Side-chain swaps in a nanobody against a LytTR family protein

The target is a LytTR family DNA-binding domain-containing protein from Leuconostoc mesenteroides.

Target sequence: MDFIDKSQPESAFAQQLKSAIYTADQVLKRYDKKSPNLITIRNGAHLVQFDLNHLSYVSSNKGTHYINVFTKNGVSKIRNTIKTIASSHENFIQIHASFCINRDFIKQYLKSEKIIELTDGTLLPVTRKFQRHLIQFKTPTIRT

Starting nanobody, numbered sequentially along the chain: EVQLVESGGGLVQAGGSLRLSCVASGITISNNTMAWYRQPPGNERDWVATIYLSITTYADSVKGRFTVSRDNAKNTLYLQMNSLEPEDTATYYCWDRNTIIWGQGTLVTVSS

Structure prediction before any mutation:
């Protein structure tokens, strides 16, 4: 993700350059250059498709038969289970009874805190039962 | 009923500071993942900062200038914004992961 230029003395040229950089960054955020990576997931008796390049994680609501699929375009509620999602594609890693993540979105695993950080800023708990699912992950861990 | 109410937005000159507040009702925020997002005029909503337990993380564009925190006794999430730049102009939203609820937003305008 690109950044906005920080405080500098203003000039007409510098301001025009900052505006152009900001505009270009916004255009790039809207236009995903990756080819679609569509996966098909059951929604009860129906099938729905998601672009795995935009799907960061899935959560469940206790006491329901629904899960929430978190994408950059919003949250989709579908009838499915975390366990079924976790086994549906190699990208999915179950980290908690209620959470399954896309490994391509892992930014770092804070092992001592039992928290995983995703590239979209999401912080999720990792429970002891599922910690072994992360030991072979190659994403660097942060040390304090 | 669950509600998130943002406040503290306004007009500020570049280099200035603001503190945003998000008061939650109908939920207890102490154990939730809470986040700040912002939507610049004419653009998509962007992630700003997240807090879960004692762990915080920030978008690169605000790192070192913004600080997210919460006061569990007041059930309130804060965003301290320092060294504001015109590019920080946006409507700022509070978000709760557990309920997937957004606040109404508070407008921050940073003039040069």

All structures here are computer models, and the effects on binding are estimates drawn from them that no experiment has tested.

The first variant swaps Tyr52→His in the binder's CDR2, and predicted binding is sharply reduced. Tyr52 lies against the target's Ile115, Leu123 and Pro125, whereas the histidine variant cannot be placed on the target with confidence. These neighbors are all nonpolar, so a smaller, more polar ring probably covers them poorly. The starting design remains the incumbent, the best design so far.

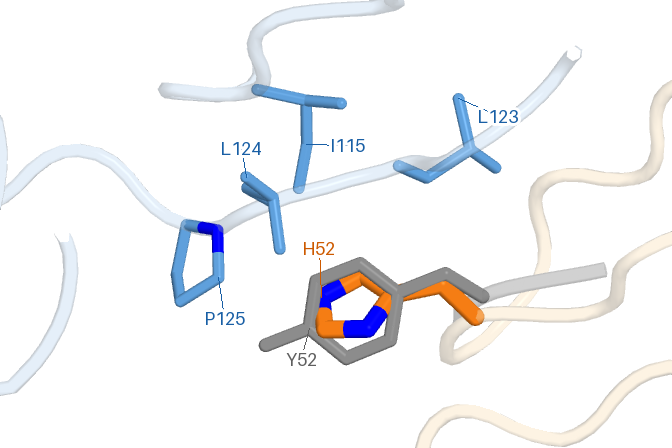
Tyr52→His beside target Ile115, Leu123, Leu124 and Pro125, with the old side chain in gray, the new one in orange and target residues in blue. Only one of the repeated predictions is pictured each time, with dashes for its possible hydrogen bonds; the text follows the consensus of the predictions, so the two can differ.

Next, Ile51→Gly and Tyr52→Gly are made together in CDR2. The predicted effect is strongly negative. Binder Ile51 only grazes target Leu123, but Tyr52 covers the nonpolar patch, and without both side chains no reliable binding mode emerges. Losing the ring is a plausible cause, although adjacent glycines could also loosen the loop. Neither swap is kept.

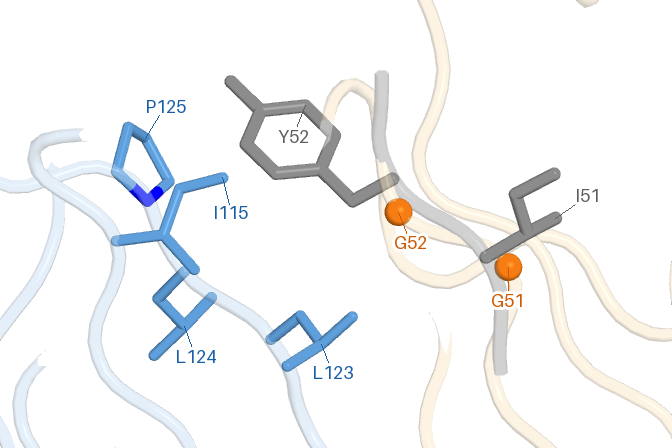
Ile51→Gly and Tyr52→Gly, overlaid on the earlier design's pose, near target Ile115, Leu123, Leu124 and Pro125.

Ile55→Val, also in CDR2, outperforms the incumbent in silico. Valine meets the same target residues as isoleucine, namely Leu110, Glu113, Ile115 and Leu123, and binder Thr57 gains a contact with target Gly121. Valine keeps the branched, nonpolar character with one carbon fewer, which may let the loop settle more comfortably. The design with Val55 becomes the incumbent.

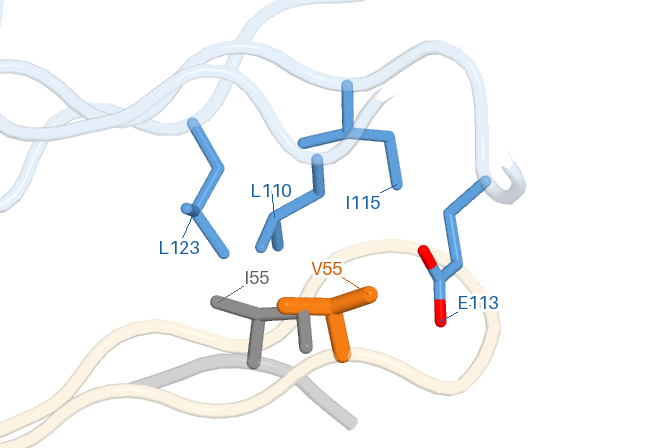
Ile55→Val among target Leu110, Glu113, Ile115 and Leu123.

In CDR3, the pair Arg97→Tyr and Ile100→Thr is predicted to be highly deleterious. In the incumbent, Arg97 rests against target Phe99 and Leu124, and Ile100 against target Asn68, Phe70 and Val75. The variant has no dependable pose. A rigid ring may not fit where the flexible arginine lies, and threonine offers less nonpolar surface than isoleucine, but either swap or both could be responsible. Both are dropped.

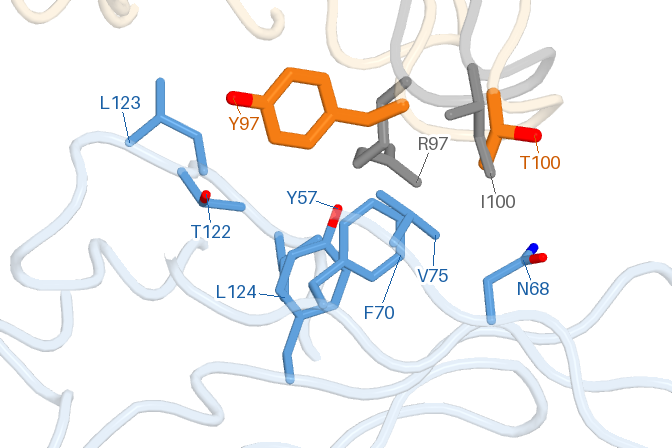
Arg97→Tyr and Ile100→Thr, with target residues including Tyr57, Asn68, Phe70, Val75 and Leu124.

With Thr50→Val and Val55→Lys in CDR2, predicted binding falls steeply. Binder Thr50 hydrogen-bonds to the backbone of target Gly121 and touches Leu123, while Val55 sits in a mostly nonpolar site. After the swaps, the model finds no convincing arrangement of the complex. Valine has threonine's shape but lacks its hydroxyl, and lysine brings a charge toward Leu110, Ile115 and Leu123, albeit with Glu113 nearby. Either could be costly, and the incumbent stands.

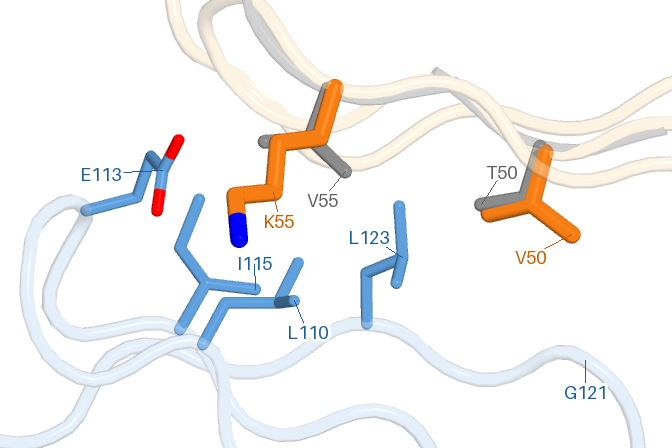
Thr50→Val and Val55→Lys, overlaid on the earlier design's pose, with target Leu110, Glu113, Ile115, Gly121 and Leu123.

Combining Thr57→Ser in CDR2 with Thr99→Asn in CDR3 leaves predicted binding essentially unchanged. Serine preserves the hydrogen bond to target Glu117 but gives up threonine's packing against Glu117, Gly121 and Leu123, and the pose shifts. Binder position 99 has no consistent contact with either side chain. The hydroxyl at position 57 seems to matter more than the methyl group. This variant is not carried forward.

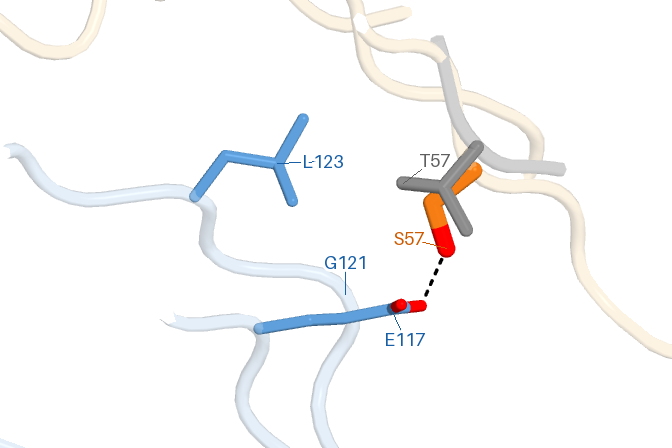
Thr57→Ser near target Glu117, Gly121 and Leu123.

A variant with Thr33→Ile in CDR1 and Ile100→Leu in CDR3 underperforms in silico. Position 33 trades a hydrogen bond to the backbone of target Leu123 for nonpolar contact with Leu124. Leu100 still touches target Phe70 but no longer reaches Asn68 or Val75, perhaps because it branches farther from the backbone than isoleucine does. Binder Arg97 also leaves target Leu124 and hydrogen-bonds to Ser59. The loss cannot be assigned to one swap, and both are set aside.

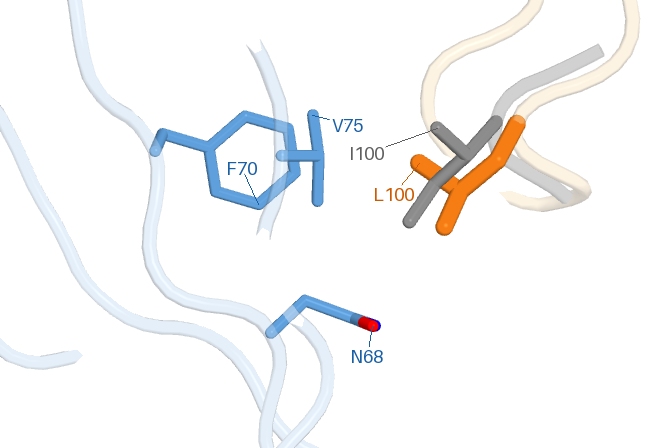
Ile100→Leu beside target Asn68, Phe70 and Val75.

For Tyr52→Phe in CDR2 together with Arg97→Gln in CDR3, the predicted effect is positive. Phenylalanine keeps the contacts with target Ile115, Leu123 and Pro125, so the tyrosine hydroxyl appears dispensable on this nonpolar patch. Gln97 gives up arginine's contacts with target Phe99 and Leu124 and instead hydrogen-bonds to target Tyr57. Either change could supply the gain, and both join Val55 in the new incumbent.

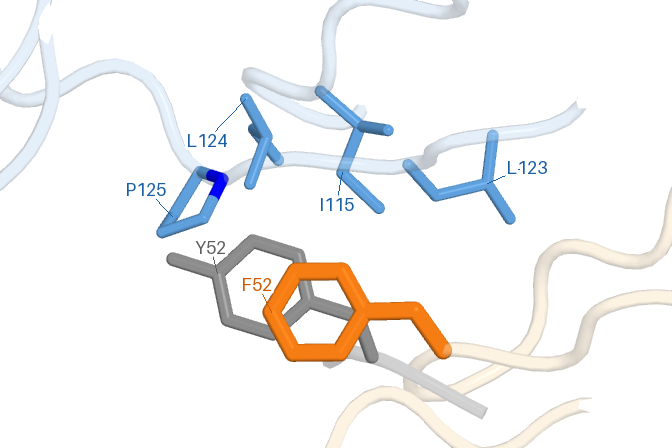
Tyr52→Phe against target Ile115, Leu123, Leu124 and Pro125.

Gln97→Arg with Asn98→Asp, both in CDR3, is predicted to be neutral. The restored arginine lies along target Tyr57, Phe99 and Leu124 in place of glutamine's hydrogen bond, and binder position 98 makes no lasting contact before or after. Position 97 thus seems to accept either long polar side chain. That hints that Phe52 contributed to the previous gain, though the accompanying Asp98 prevents a clean comparison. The incumbent keeps Gln97 and Asn98.

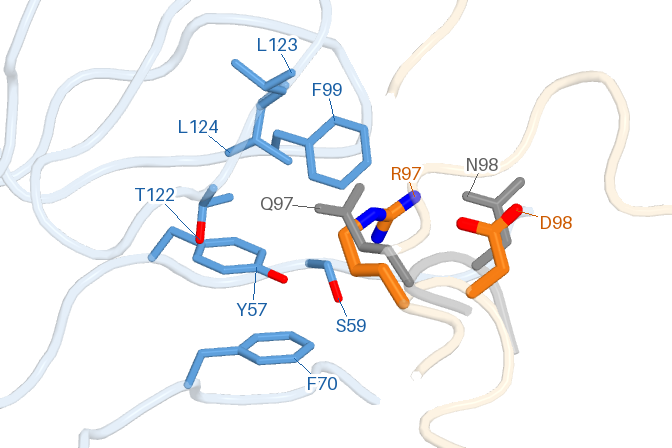
Gln97→Arg and Asn98→Asp, with target residues including Tyr57, Phe99 and Leu124.

When Thr33→Gly in CDR1 is paired with Thr99→Asn in CDR3, predicted binding is improved. Glycine loses the hydrogen bond to the backbone of target Leu123, and Asn99, like the threonine before it, has no stable partner. The pose shifts, and binder Trp95 moves from target Phe70 to Val75. The contacts do not readily explain the gain. Removing the side chain at position 33 may allow better seating, but neither swap is tested alone. Both enter the incumbent.

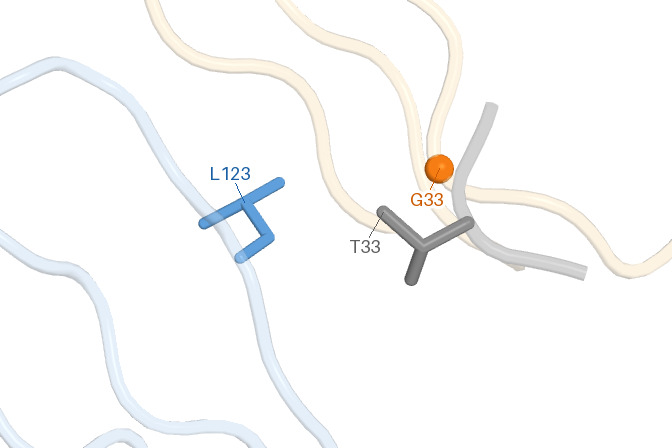
Thr33→Gly next to target Leu123.

The single CDR2 swap Phe52→Trp underperforms by a wide margin in silico. In the incumbent's current pose, Phe52 touches target Ile115, Leu123, Leu124 and Pro125. Tryptophan keeps these contacts except for Leu124, but the pose moves, binder Val55 loses target Leu110, and binder Trp95 loses target Val75. The larger ring system probably pushes other parts of the interface out of place. Taken with the histidine result, this suggests a site suited to a single six-membered ring. Phe52 stays.

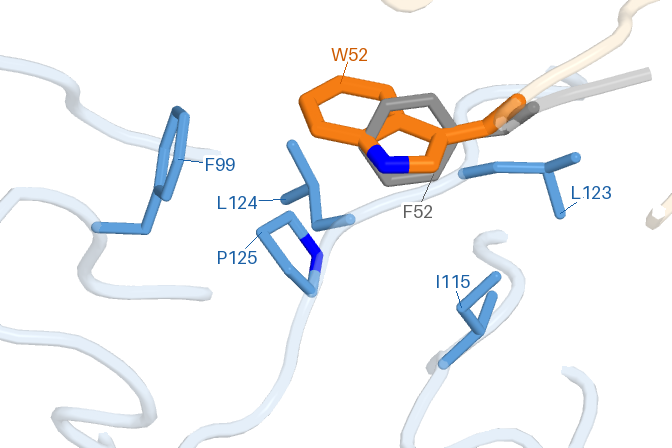
Phe52→Trp with target Phe99, Ile115, Leu123, Leu124 and Pro125.

At the neighboring CDR2 position, Leu53→Met has no appreciable predicted effect. Leucine only brushes target Ile115, while methionine makes fuller contact with it and the pose shifts. One flexible or branched nonpolar side chain may serve as well as another at what looks like the rim of the interface, where extra contact need not bring a benefit. Leu53 is retained.

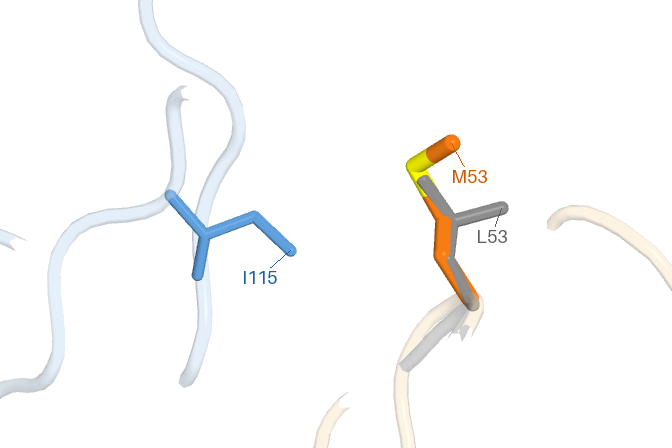
Leu53→Met near target Ile115.

Thr50→Asp in CDR2 is predicted to be severely deleterious. Threonine's hydrogen bond to the backbone of target Gly121 and its contact with Leu123 give way to a complex that cannot be modeled reliably. Aspartate is polar, but its charged carboxylate cannot donate a hydrogen bond as a hydroxyl can, and it is probably costly to bury beside a leucine. This swap isolates position 50 as a sensitive site, and Thr50 remains.

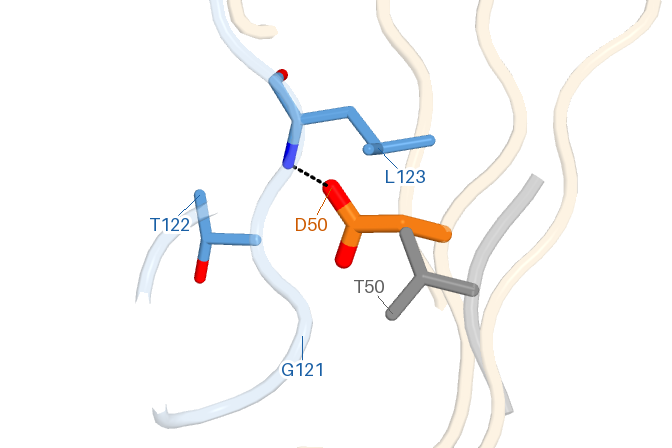
Thr50→Asp beside target Gly121, Thr122 and Leu123.

Predicted binding is reduced by Thr57→Ile in CDR2 combined with Ile100→Ser in CDR3. Ile57 contacts target Glu117, Gly121 and Leu123 but cannot form the hydrogen bond to Glu117. Ser100 loses target Val75 and only skims Asn68 and Phe70. As the pose shifts, the binder's framework Trp47 parts from target Asp120. Framework Lys63 also moves away from the like charge of target Lys107, but any relief is evidently insufficient. The lost hydrogen bond and the thinner nonpolar contact are both plausible causes, and neither swap is adopted.

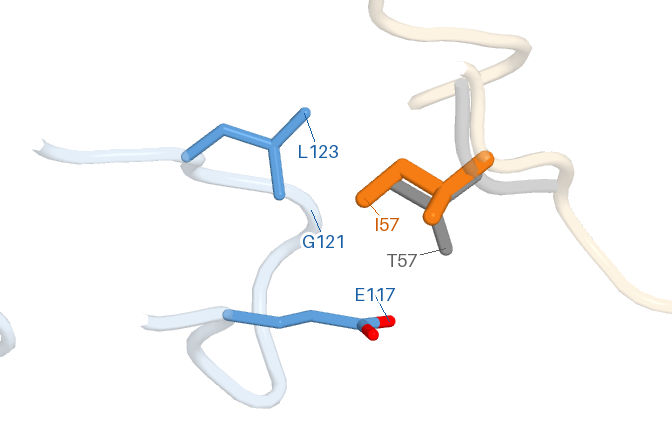
Thr57→Ile near target Glu117, Gly121 and Leu123.

Thr50→Ile in CDR2 with Gln97→Arg in CDR3 has a large negative predicted effect. In the incumbent, Thr50 bonds to the backbone of target Gly121 and Gln97 rests against target Tyr57, whereas the variant's placement is uncertain. Arginine was tolerated at position 97 earlier, so suspicion falls mainly on Ile50. Like valine and aspartate, it lacks the hydroxyl, although this pair does not prove the point. The incumbent is unchanged.

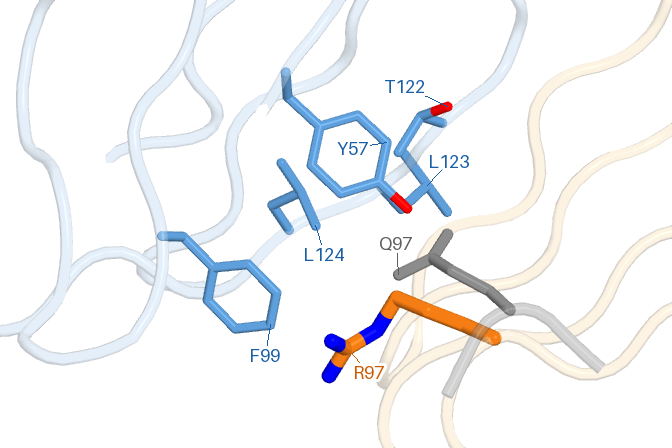
Gln97→Arg, overlaid on the earlier design's pose, with target Tyr57, Phe99, Thr122, Leu123 and Leu124.

On its own, the CDR2 swap Thr57→Ser performs about as well as the incumbent in silico. Serine again holds the hydrogen bond to target Glu117 while losing the packing against Glu117 and Leu123, and the pose shifts. This supports the inference that the hydroxyl is the useful part of this side chain. With nothing gained, Thr57 stays.

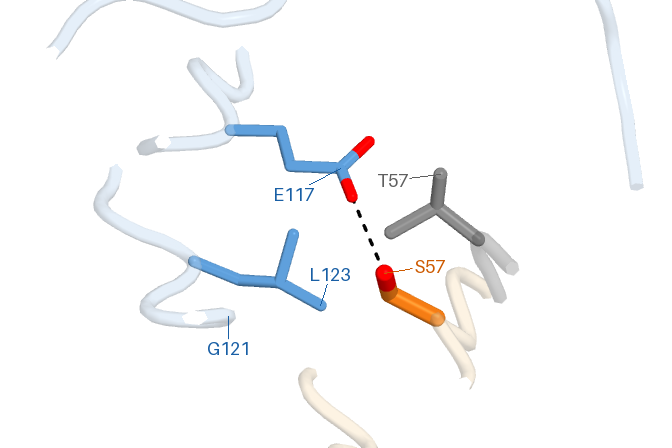
Thr57→Ser with target Glu117, Gly121 and Leu123.

The best design overall carries Thr33→Gly, Tyr52→Phe, Ile55→Val, Arg97→Gln and Thr99→Asn. Its predicted binding is greatly improved over the start, and its interface is modeled with confidence.

Final sequence: EVQLVESGGGLVQAGGSLRLSCVASGITISNNGMAWYRQPPGNERDWVATIFLSVTTYADSVKGRFTVSRDNAKNTLYLQMNSLEPEDTATYYCWDQNNIIWGQGTLVTVSS

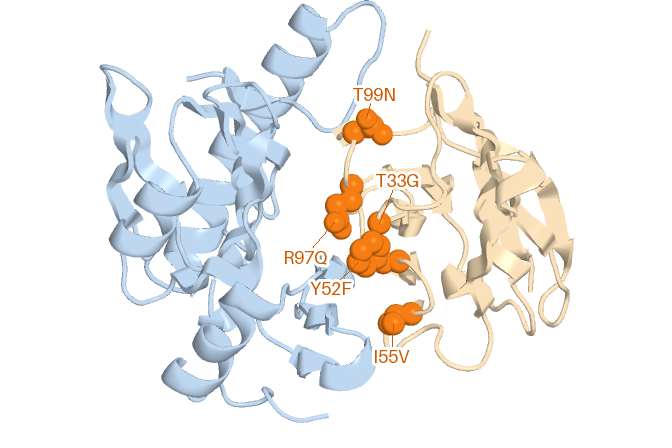
The whole final complex, with the target in pale blue, the binder in pale orange and the side chains that differ from the start as orange spheres.

Against this target, the predictions favor a CDR2 that fits closely around the target's Ile115 and Leu123. Binder position 52 does best with a six-membered aromatic ring, phenylalanine in the final design, and position 55 with a compact nonpolar valine. Hydroxyl groups flank this patch: Thr50 bonds to the backbone of target Gly121, and threonine or serine at position 57 bonds to target Glu117.

In CDR3, the predictions favor isoleucine at position 100 against target Asn68, Phe70 and Val75, though its replacements were all tested alongside other swaps. Glutamine or arginine suits position 97 near target Tyr57. The binder's Trp47, Trp95 and Trp102, never varied, add contacts with target Asp120 and Gly121, Val75, and Lys6, respectively. Binder positions 53, 98 and 99 appear more permissive, and the hydrogen bond from position 33 can be given up.

The clearest things to avoid, by these predictions, are histidine or tryptophan at position 52 and aspartate at position 50. Paired swaps also argue, less directly, against nonpolar replacements for Thr50 or Thr57, glycines at positions 51 and 52, lysine at position 55, and small polar side chains at position 100.